Editing a minibinder against YhcF

The target was YhcF, a DNA-binding transcriptional regulator of the GntR family.

Target sequence: MQWNIDSERPVYIQLIEQIQAGIISGHYSLGDKLPSVRELAAQAGVNPNTMQRALSELEQTGLVYTHRTSGRYITSDVEMIRKLKKQSGKDIVLDFIERMKQIGYEKKDILEIVTKILGEMIE

Starting binder sequence: QELTEPERDLESAAFSAVWYLQEAINGDDPEESAANLKKGEDEVADLTPAEFAYFMRYARGELSADDYAKLKEGFRDLIEKFGYTDNQ

Predicted structure:
Amino acid sequence: MQWNIDSERPVYIQLIEQIQAGIISGHYSLGDKLPSVRELAAQAGVNPNTMQRALSELEQTGLVYTHRTSGRYITSDVEMIRKLKKQSGKDIVLDFIERMKQIGYEKKDILEIVTKILGEMIE
Amino acid sequence: QELTEPERDLESAAFSAVWYLQEAINGDDPEESAANLKKGEDEVADLTPAEFAYFMRYARGELSADDYAKLKEGFRDLIEKFGYTDNQ
């Protein structure tokens, strides 16, 4: 997994988002054991306390579980992952639409250009 | 020398327990502090006595004397359960 942490937003929020993306994309498989807090922090280039906060937040949402004495694991709840993916996709589309409107596109023009570009993409 | 997977898991549990304790100490909300203390206890509740002694030594090395005293008060029931003393 490739981490991309910038200085514009709180680091622990970016960690949450990127771990969520790893789960959605399948980089972390359902039920898999995560690396330790120190290993994850080293991979991401962040303070272990910041990574612990990110993991604690993910645990509160149910995406990550702690098995005491054996580490942290990705949830096996497929419906939770589907819900996460759906919300993430919605947020991306809303942001895209807003940016297109800012440069002068109207709703119907956005749909037309998206349809055209999708038809041109190589599969 | 690299740690084995069980040793890494123990170190990780100890790290997280100390982290939760410090969040409980530094928090302003009594309900959140109590929840964080509970999460810290849960990280180390299922250890063997030898592993719990490792955790206590780890915590003593990581925390100020004042914070370590707060850990001993907050985890009093676990410390009694494991029979831990600072002389171990």

All structures were predicted, and every effect on binding was a computed judgment of the modelled interface rather than a measurement.

Step 1. The binder edit Phe15→Trp enlarged a first-helix ring that lay against target Val37, Arg38, Pro48, Asn49 and Gln52. Following the edit, the complex showed severely impaired predicted binding, and the starting design remained the incumbent. The variant could not be placed reliably on the target, perhaps because the indole was too bulky for this site.

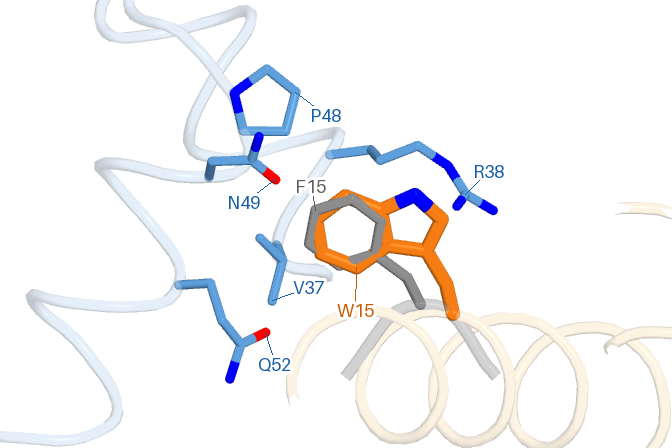
Phe15→Trp beside target Val37, Arg38, Pro48, Asn49 and Gln52, with the old side chain gray, the new one orange and target residues blue. Here and below, any dashes link polar atoms that lie close in one sampled model; the text follows the consensus of the predictions, so the two can differ.

Step 2. Lys39→Arg changed a second-helix residue that grazed target Ser56 and Gln60. Relative to the incumbent, predicted binding improved, and the edit was kept. The arginine rested against target Gln60, probably because its broad guanidinium group offered more contact surface with the same charge.

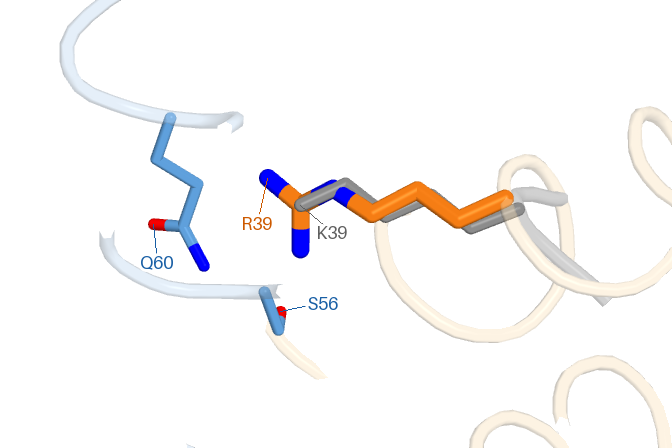
Lys39→Arg beside target Ser56 and Gln60.

Step 3. Glu11→Asp shortened a first-helix side chain that lay against target Arg38 and formed a salt bridge with it. The edit greatly compromised predicted affinity and was discarded. No dependable binding arrangement emerged, so the shorter reach may have weakened an ion pair that this version of the binder needed.

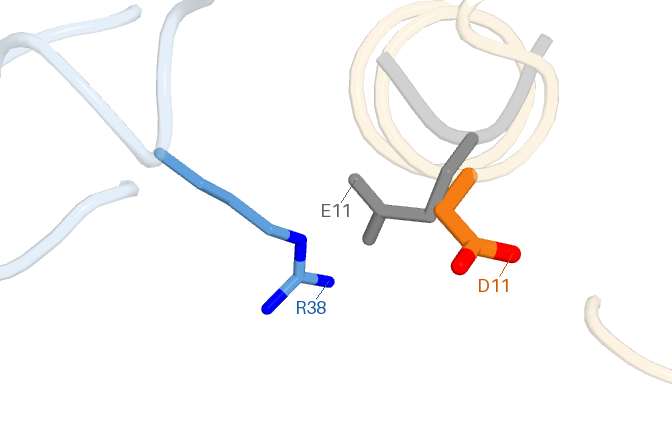
Glu11→Asp beside target Arg38.

Step 4. Ser12→Asp replaced a first-helix serine in faint contact with target Ser36, Val37 and Arg72. Introducing it increased predicted affinity, giving a new incumbent. The aspartate sat against target Ser36, hydrogen-bonded to the Val37 backbone and formed a salt bridge with Arg72. A carboxylate seemed well suited to a site offering both a backbone donor and a positive charge.

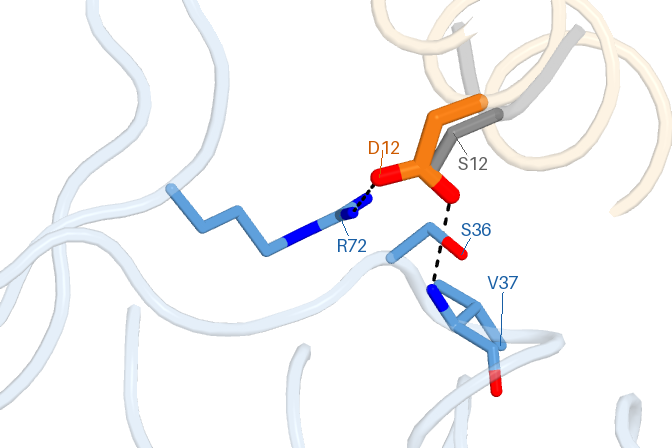
Ser12→Asp beside target Ser36, Val37 and Arg72.

Step 5. Glu11→Asp was tried on the new incumbent, whose glutamate only brushed target Arg38. Predicted target engagement was comparable, and glutamate stayed. This time the aspartate formed a salt bridge with target Arg38. The contrast with step 3 suggested that binder Asp12 now anchored the region well enough to tolerate a shorter neighbour.

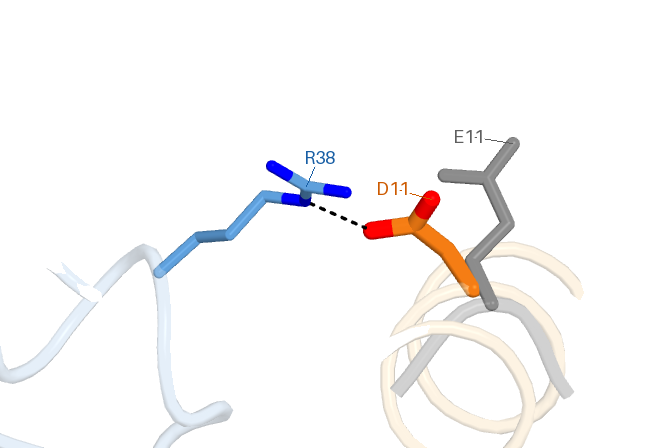
Glu11→Asp with target Arg38.

Step 6. Phe15→Leu removed the ring that contacted target Val37, Pro48, Asn49 and Gln52. Following this edit, modelled binding was badly impaired, and phenylalanine was retained. Leucine touched target Val37, Arg38 and Gln52 but missed Pro48 and Asn49. Binder Asp12 gained packing against target Val37, while binder Glu43 lost its bridge to target Arg72. Together with step 1, this suggested a site fitted to the size and flat shape of a phenyl ring.

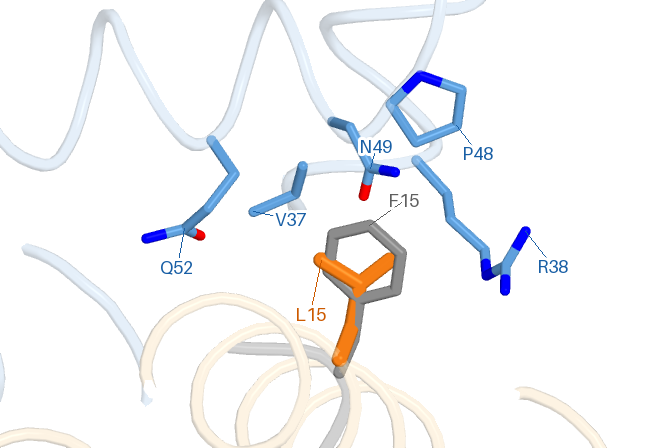
Phe15→Leu beside target Val37, Arg38, Pro48, Asn49 and Gln52.

Step 7. Glu43→Asn neutralized a second-helix residue that paired with target Arg72 but lay near the like-charged target Glu59. Predicted binding persisted essentially unchanged, and the incumbent stood. Asparagine only skimmed target Thr66 and Arg68. Losing an attraction and a repulsion together may have had little net effect.

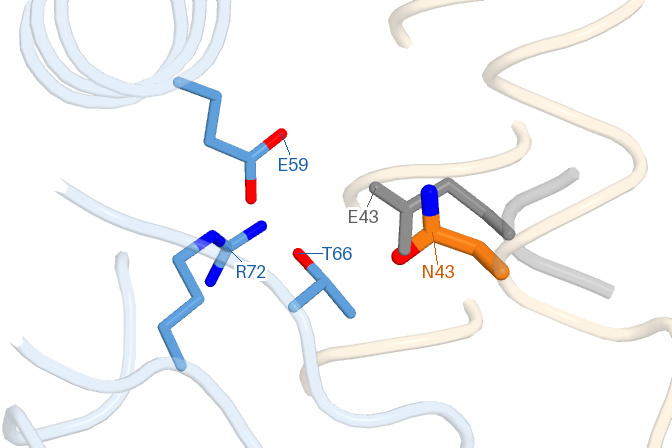
Glu43→Asn beside target Glu59, Thr66 and Arg72.

Step 8. Asp9→Gly deleted a first-helix side chain that formed a salt bridge with target Lys33 and rested on Thr69 and Ser70. The edit sharply compromised computed affinity and was dropped. Only a glancing contact with target Thr69 remained. The lost bridge and packing probably mattered, and glycine may also have loosened the helix.

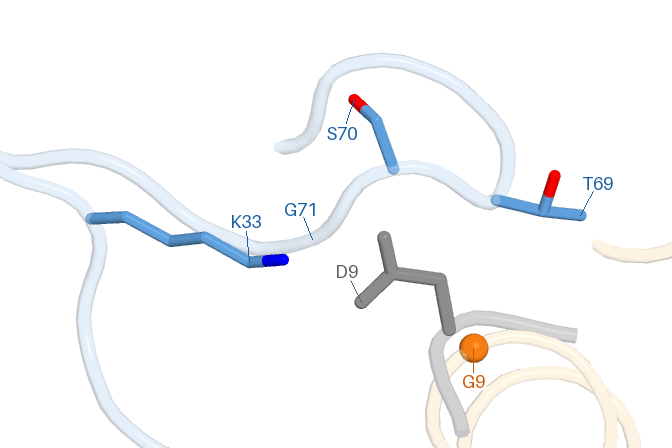
Asp9→Gly beside target Lys33, Thr69, Ser70 and Gly71.

Step 9. Glu5→Tyr + Phe15→Asp + Trp19→Gln altered the first helix. Binder Glu5 had paired with target Lys33, and binder Phe15 had occupied the site around target Val37 and Pro48. Binder Trp19 had covered target Asn49, Gln52, Arg53 and Ser56, hydrogen-bonding to the Asn49 backbone. Introducing the set greatly decreased predicted affinity, and it was rejected. No trustworthy complex was obtained. Removing both large aromatic contacts was a plausible cause, although no edit was isolated.

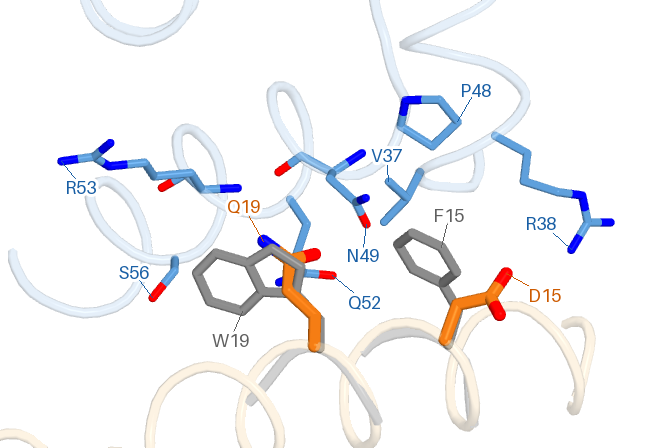
Phe15→Asp + Trp19→Gln, laid onto the earlier design's pose, beside target Val37, Pro48, Asn49, Gln52, Arg53 and Ser56.

Step 10. Glu11→Asp + Asp12→Ala + Leu47→Tyr changed, respectively, a light contact with target Arg38, the polar network at target Ser36, Val37 and Arg72, and a binder loop's contact with target Thr69. Predicted engagement fell far below the incumbent's, and none was kept. The binder's position became uncertain. Losing binder Asp12 may have restored the sensitivity seen in step 3, though the tyrosine could also have contributed.

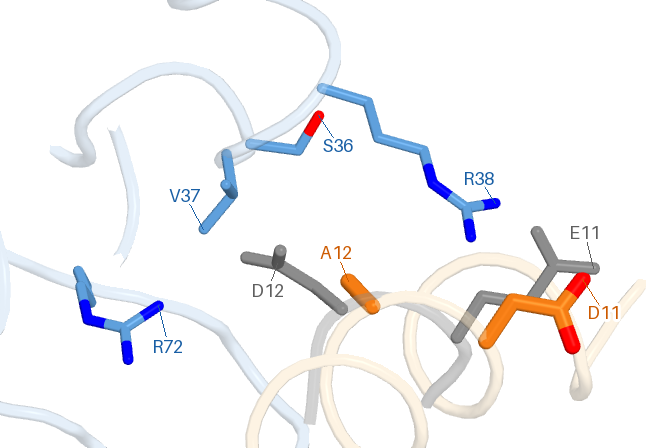
Glu11→Asp + Asp12→Ala beside target Ser36, Val37, Arg38 and Arg72.

Step 11. Glu43→Arg + Asp46→Trp + Arg76→Ala replaced the glutamate near target Glu59 and Arg72, a loop aspartate packed and salt-bridged against target Arg68, and a fourth-helix arginine with no lasting target contact. Following these edits, the complex showed improved predicted binding, and all were carried forward. Binder Arg43 lay against target Thr66, despite the nearby positive charge of target Arg72. Binder Trp46 rested on target Arg68, possibly in a cation–π interaction, while binder Ala76 made no persistent contact. The packing may have outweighed the lost salt bridges, but the gain could be assigned only to the set.

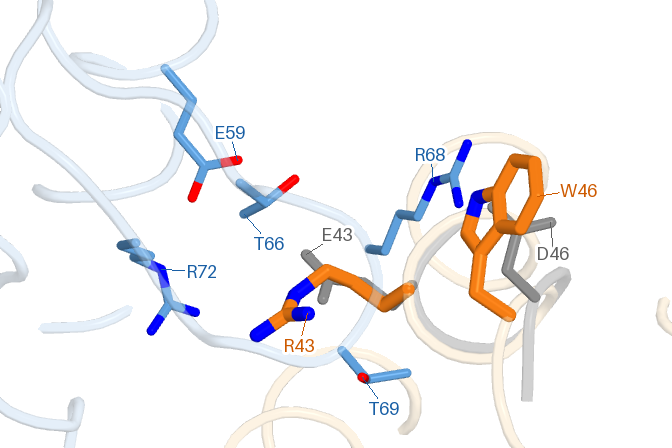
Glu43→Arg + Asp46→Trp beside target Glu59, Thr66, Arg68, Thr69 and Arg72.

Step 12. Glu5→Leu + Asp9→Ser + Glu11→Asp removed both acids paired with target Lys33 and shortened the one paired with target Arg38. Relative to the incumbent, predicted binding deteriorated steeply, and the set was discarded. Leucine packed against target Thr69, serine just reached it, and the new aspartate found no steady partner. Leaving target Lys33 unpaired was a likely contributor.

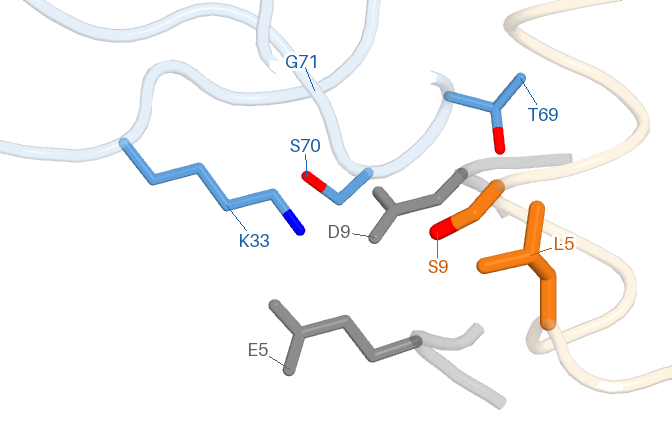
Glu5→Leu + Asp9→Ser beside target Lys33, Thr69, Ser70 and Gly71.

Step 13. Glu5→Pro + Phe15→Tyr + Arg43→Asn changed residues that met target Lys33, the site around target Pro48, and target Thr66, respectively. The combination heavily compromised predicted affinity and was not adopted. Proline lost the salt bridge, and asparagine scarcely reached target Thr66. Tyrosine kept most of the ring contacts and hydrogen-bonded to target Asn49, while binder Tyr20 gained a hydrogen bond to target Glu59. These additions apparently could not offset the losses or a poorer ring fit.

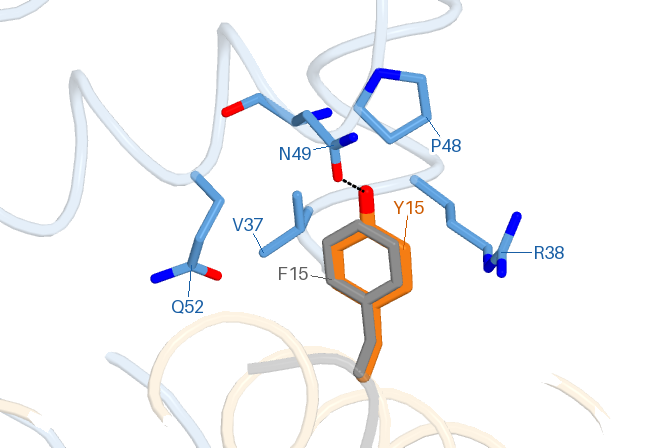
Phe15→Tyr beside target Val37, Arg38, Pro48, Asn49 and Gln52.

Step 14. Glu5→Gln + Asp9→Gly + Arg39→Lys replaced both partners of target Lys33 and the arginine resting on target Gln60. Introducing them greatly decreased modelled affinity, so the incumbent stayed. Glutamine had no stable contact, while glycine and lysine only grazed target Thr69 and Gln60, respectively. Binder Arg8 also lost its bridge to target Glu39, though binder Arg43 gained a hydrogen bond to the backbone of target Arg68. Steps 2 and 8 suggested that both the glycine and the lysine contributed to the decline.

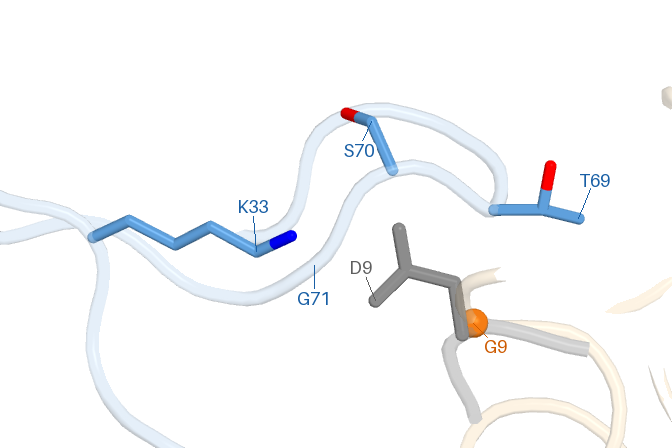
Asp9→Gly with target Lys33, Thr69, Ser70 and Gly71.

Step 15. Arg8→Ser + Asp9→Arg + Tyr58→Leu replaced first-helix residues salt-bridged to target Glu39 and Lys33, and a third-helix tyrosine hydrogen-bonded to target Arg38. Computed engagement was much reduced, and the set was dropped. All those interactions vanished, although binder Arg43 gained a hydrogen bond to target Thr66. Binder Arg9 now sat near target Lys33, so repulsion probably added to the losses.

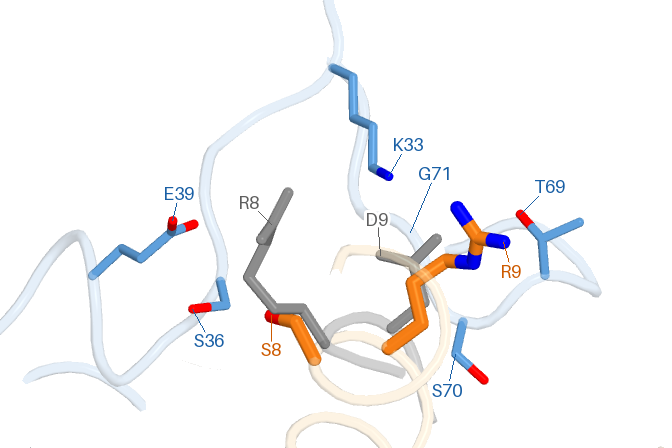
Arg8→Ser + Asp9→Arg beside target Lys33, Ser36, Glu39, Thr69 and Ser70.

Step 16. Ser16→Ala removed a first-helix hydroxyl that hydrogen-bonded to target Gln52 and Arg72. Following the edit, the complex showed about the same predicted binding, and serine stayed. Alanine touched both residues only lightly. The hydrogen bonds may have done little more than replace bonds to water.

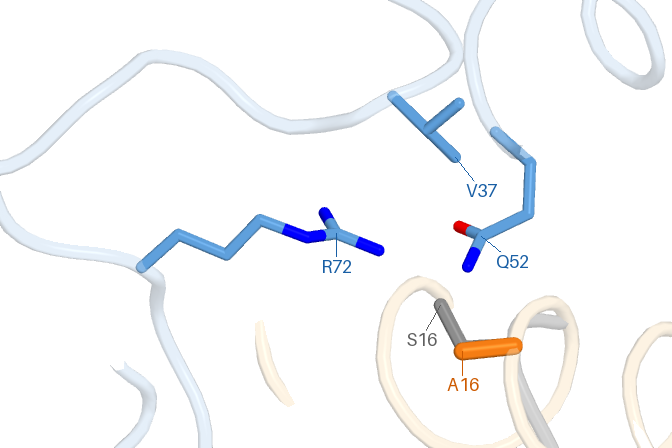
Ser16→Ala beside target Val37, Gln52 and Arg72.

Step 17. Tyr20→Gly deleted a first-helix side chain that lay against target Ser56 and hydrogen-bonded to it. Relative to the incumbent, predicted binding deteriorated greatly, and tyrosine was retained. Glycine made no lasting contact, and binder Arg39 and Arg43 lost their packing on target Gln60 and Thr66. Binder Leu10 and Ala13 now met target Thr69, and binder Trp46 gained a backbone hydrogen bond to target Arg68. This rearrangement suggested that the tyrosine helped seat both helices.

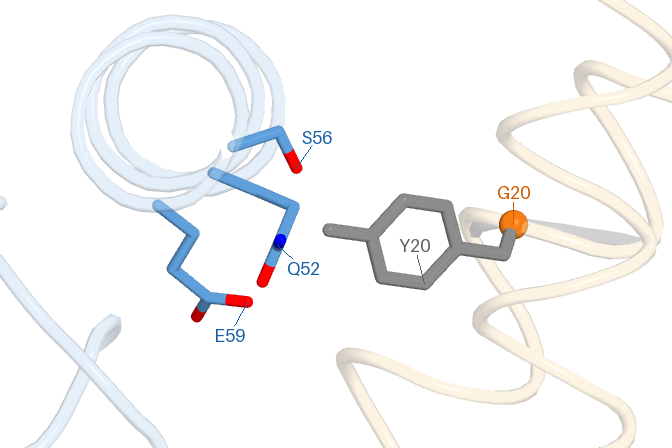
Tyr20→Gly beside target Gln52, Ser56 and Glu59.

Step 18. Asp12→Asn neutralized the residue that engaged target Ser36, the Val37 backbone and Arg72. The edit compromised predicted affinity and was rejected. Asparagine preserved the packing and the backbone hydrogen bond but lost the salt bridge to target Arg72. Because the two side chains are nearly the same shape, the charge itself appeared to matter.

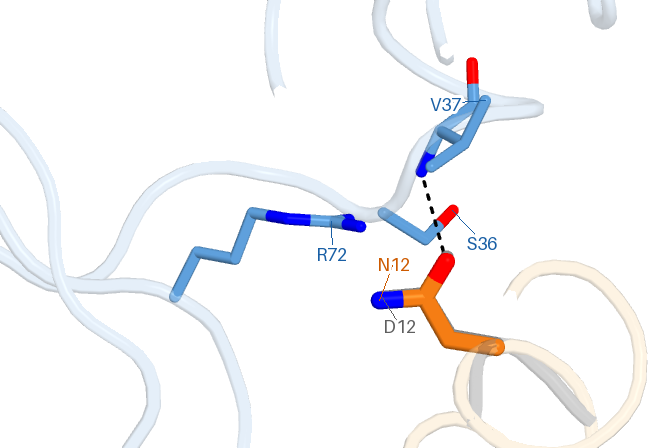
Asp12→Asn beside target Ser36, Val37 and Arg72.

Step 19. Glu11→Asn replaced the acid that, in this incumbent, formed a salt bridge with target Arg38. Introducing it left predicted affinity roughly unchanged, and glutamate stayed. Asparagine merely brushed target Arg38, suggesting that this bridge was dispensable with binder Asp12 in place.

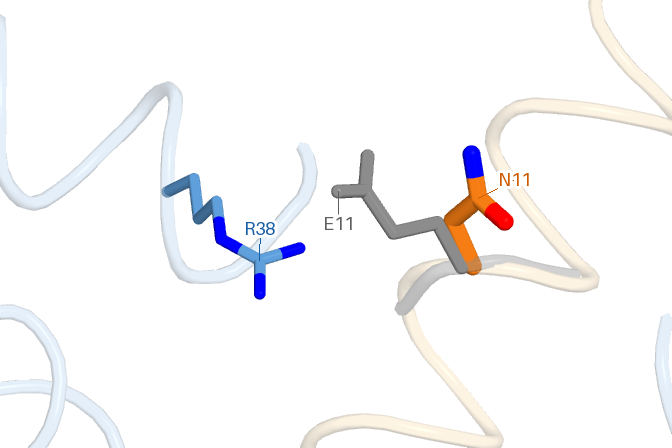
Glu11→Asn beside target Arg38.

The best design was the incumbent from step 11, which carried Ser12→Asp + Lys39→Arg + Glu43→Arg + Asp46→Trp + Arg76→Ala. Its predicted binding was far better than that of the start, and its interface was modelled with confidence.

Final binder sequence: QELTEPERDLEDAAFSAVWYLQEAINGDDPEESAANLKRGEDRVAWLTPAEFAYFMRYARGELSADDYAKLKEGFADLIEKFGYTDNQ

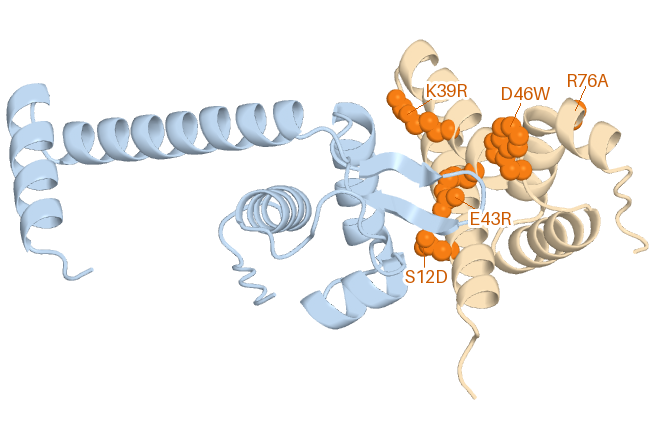
The final complex, with the target pale blue, the binder pale orange and the side chains that differ from the start as orange spheres.

Against this target, the predictions favored a first helix that combined acidic and aromatic side chains. Binder positions 9 and 12 were best served by aspartates facing target Lys33 and Arg72. Binder position 15 favored phenylalanine against target Val37, Pro48 and Asn49, and position 20 favored tyrosine against target Ser56. Binder Glu5, Arg8, Trp19, Leu47 and Tyr58 also seemed worth keeping, although they were changed only in combinations.

Beyond that helix, the predictions favored binder Arg39 against target Gln60 and, as part of a set, binder Arg43 and Trp46 against target Thr66 and Arg68. Binder position 16 tolerated alanine, and position 11 tolerated aspartate or asparagine once Asp12 was present. The predictions argued against enlarging or removing the ring at binder position 15, neutralizing the acids at 9 or 12, placing a positive charge beside target Lys33, and putting glycine at binder positions 9 or 20.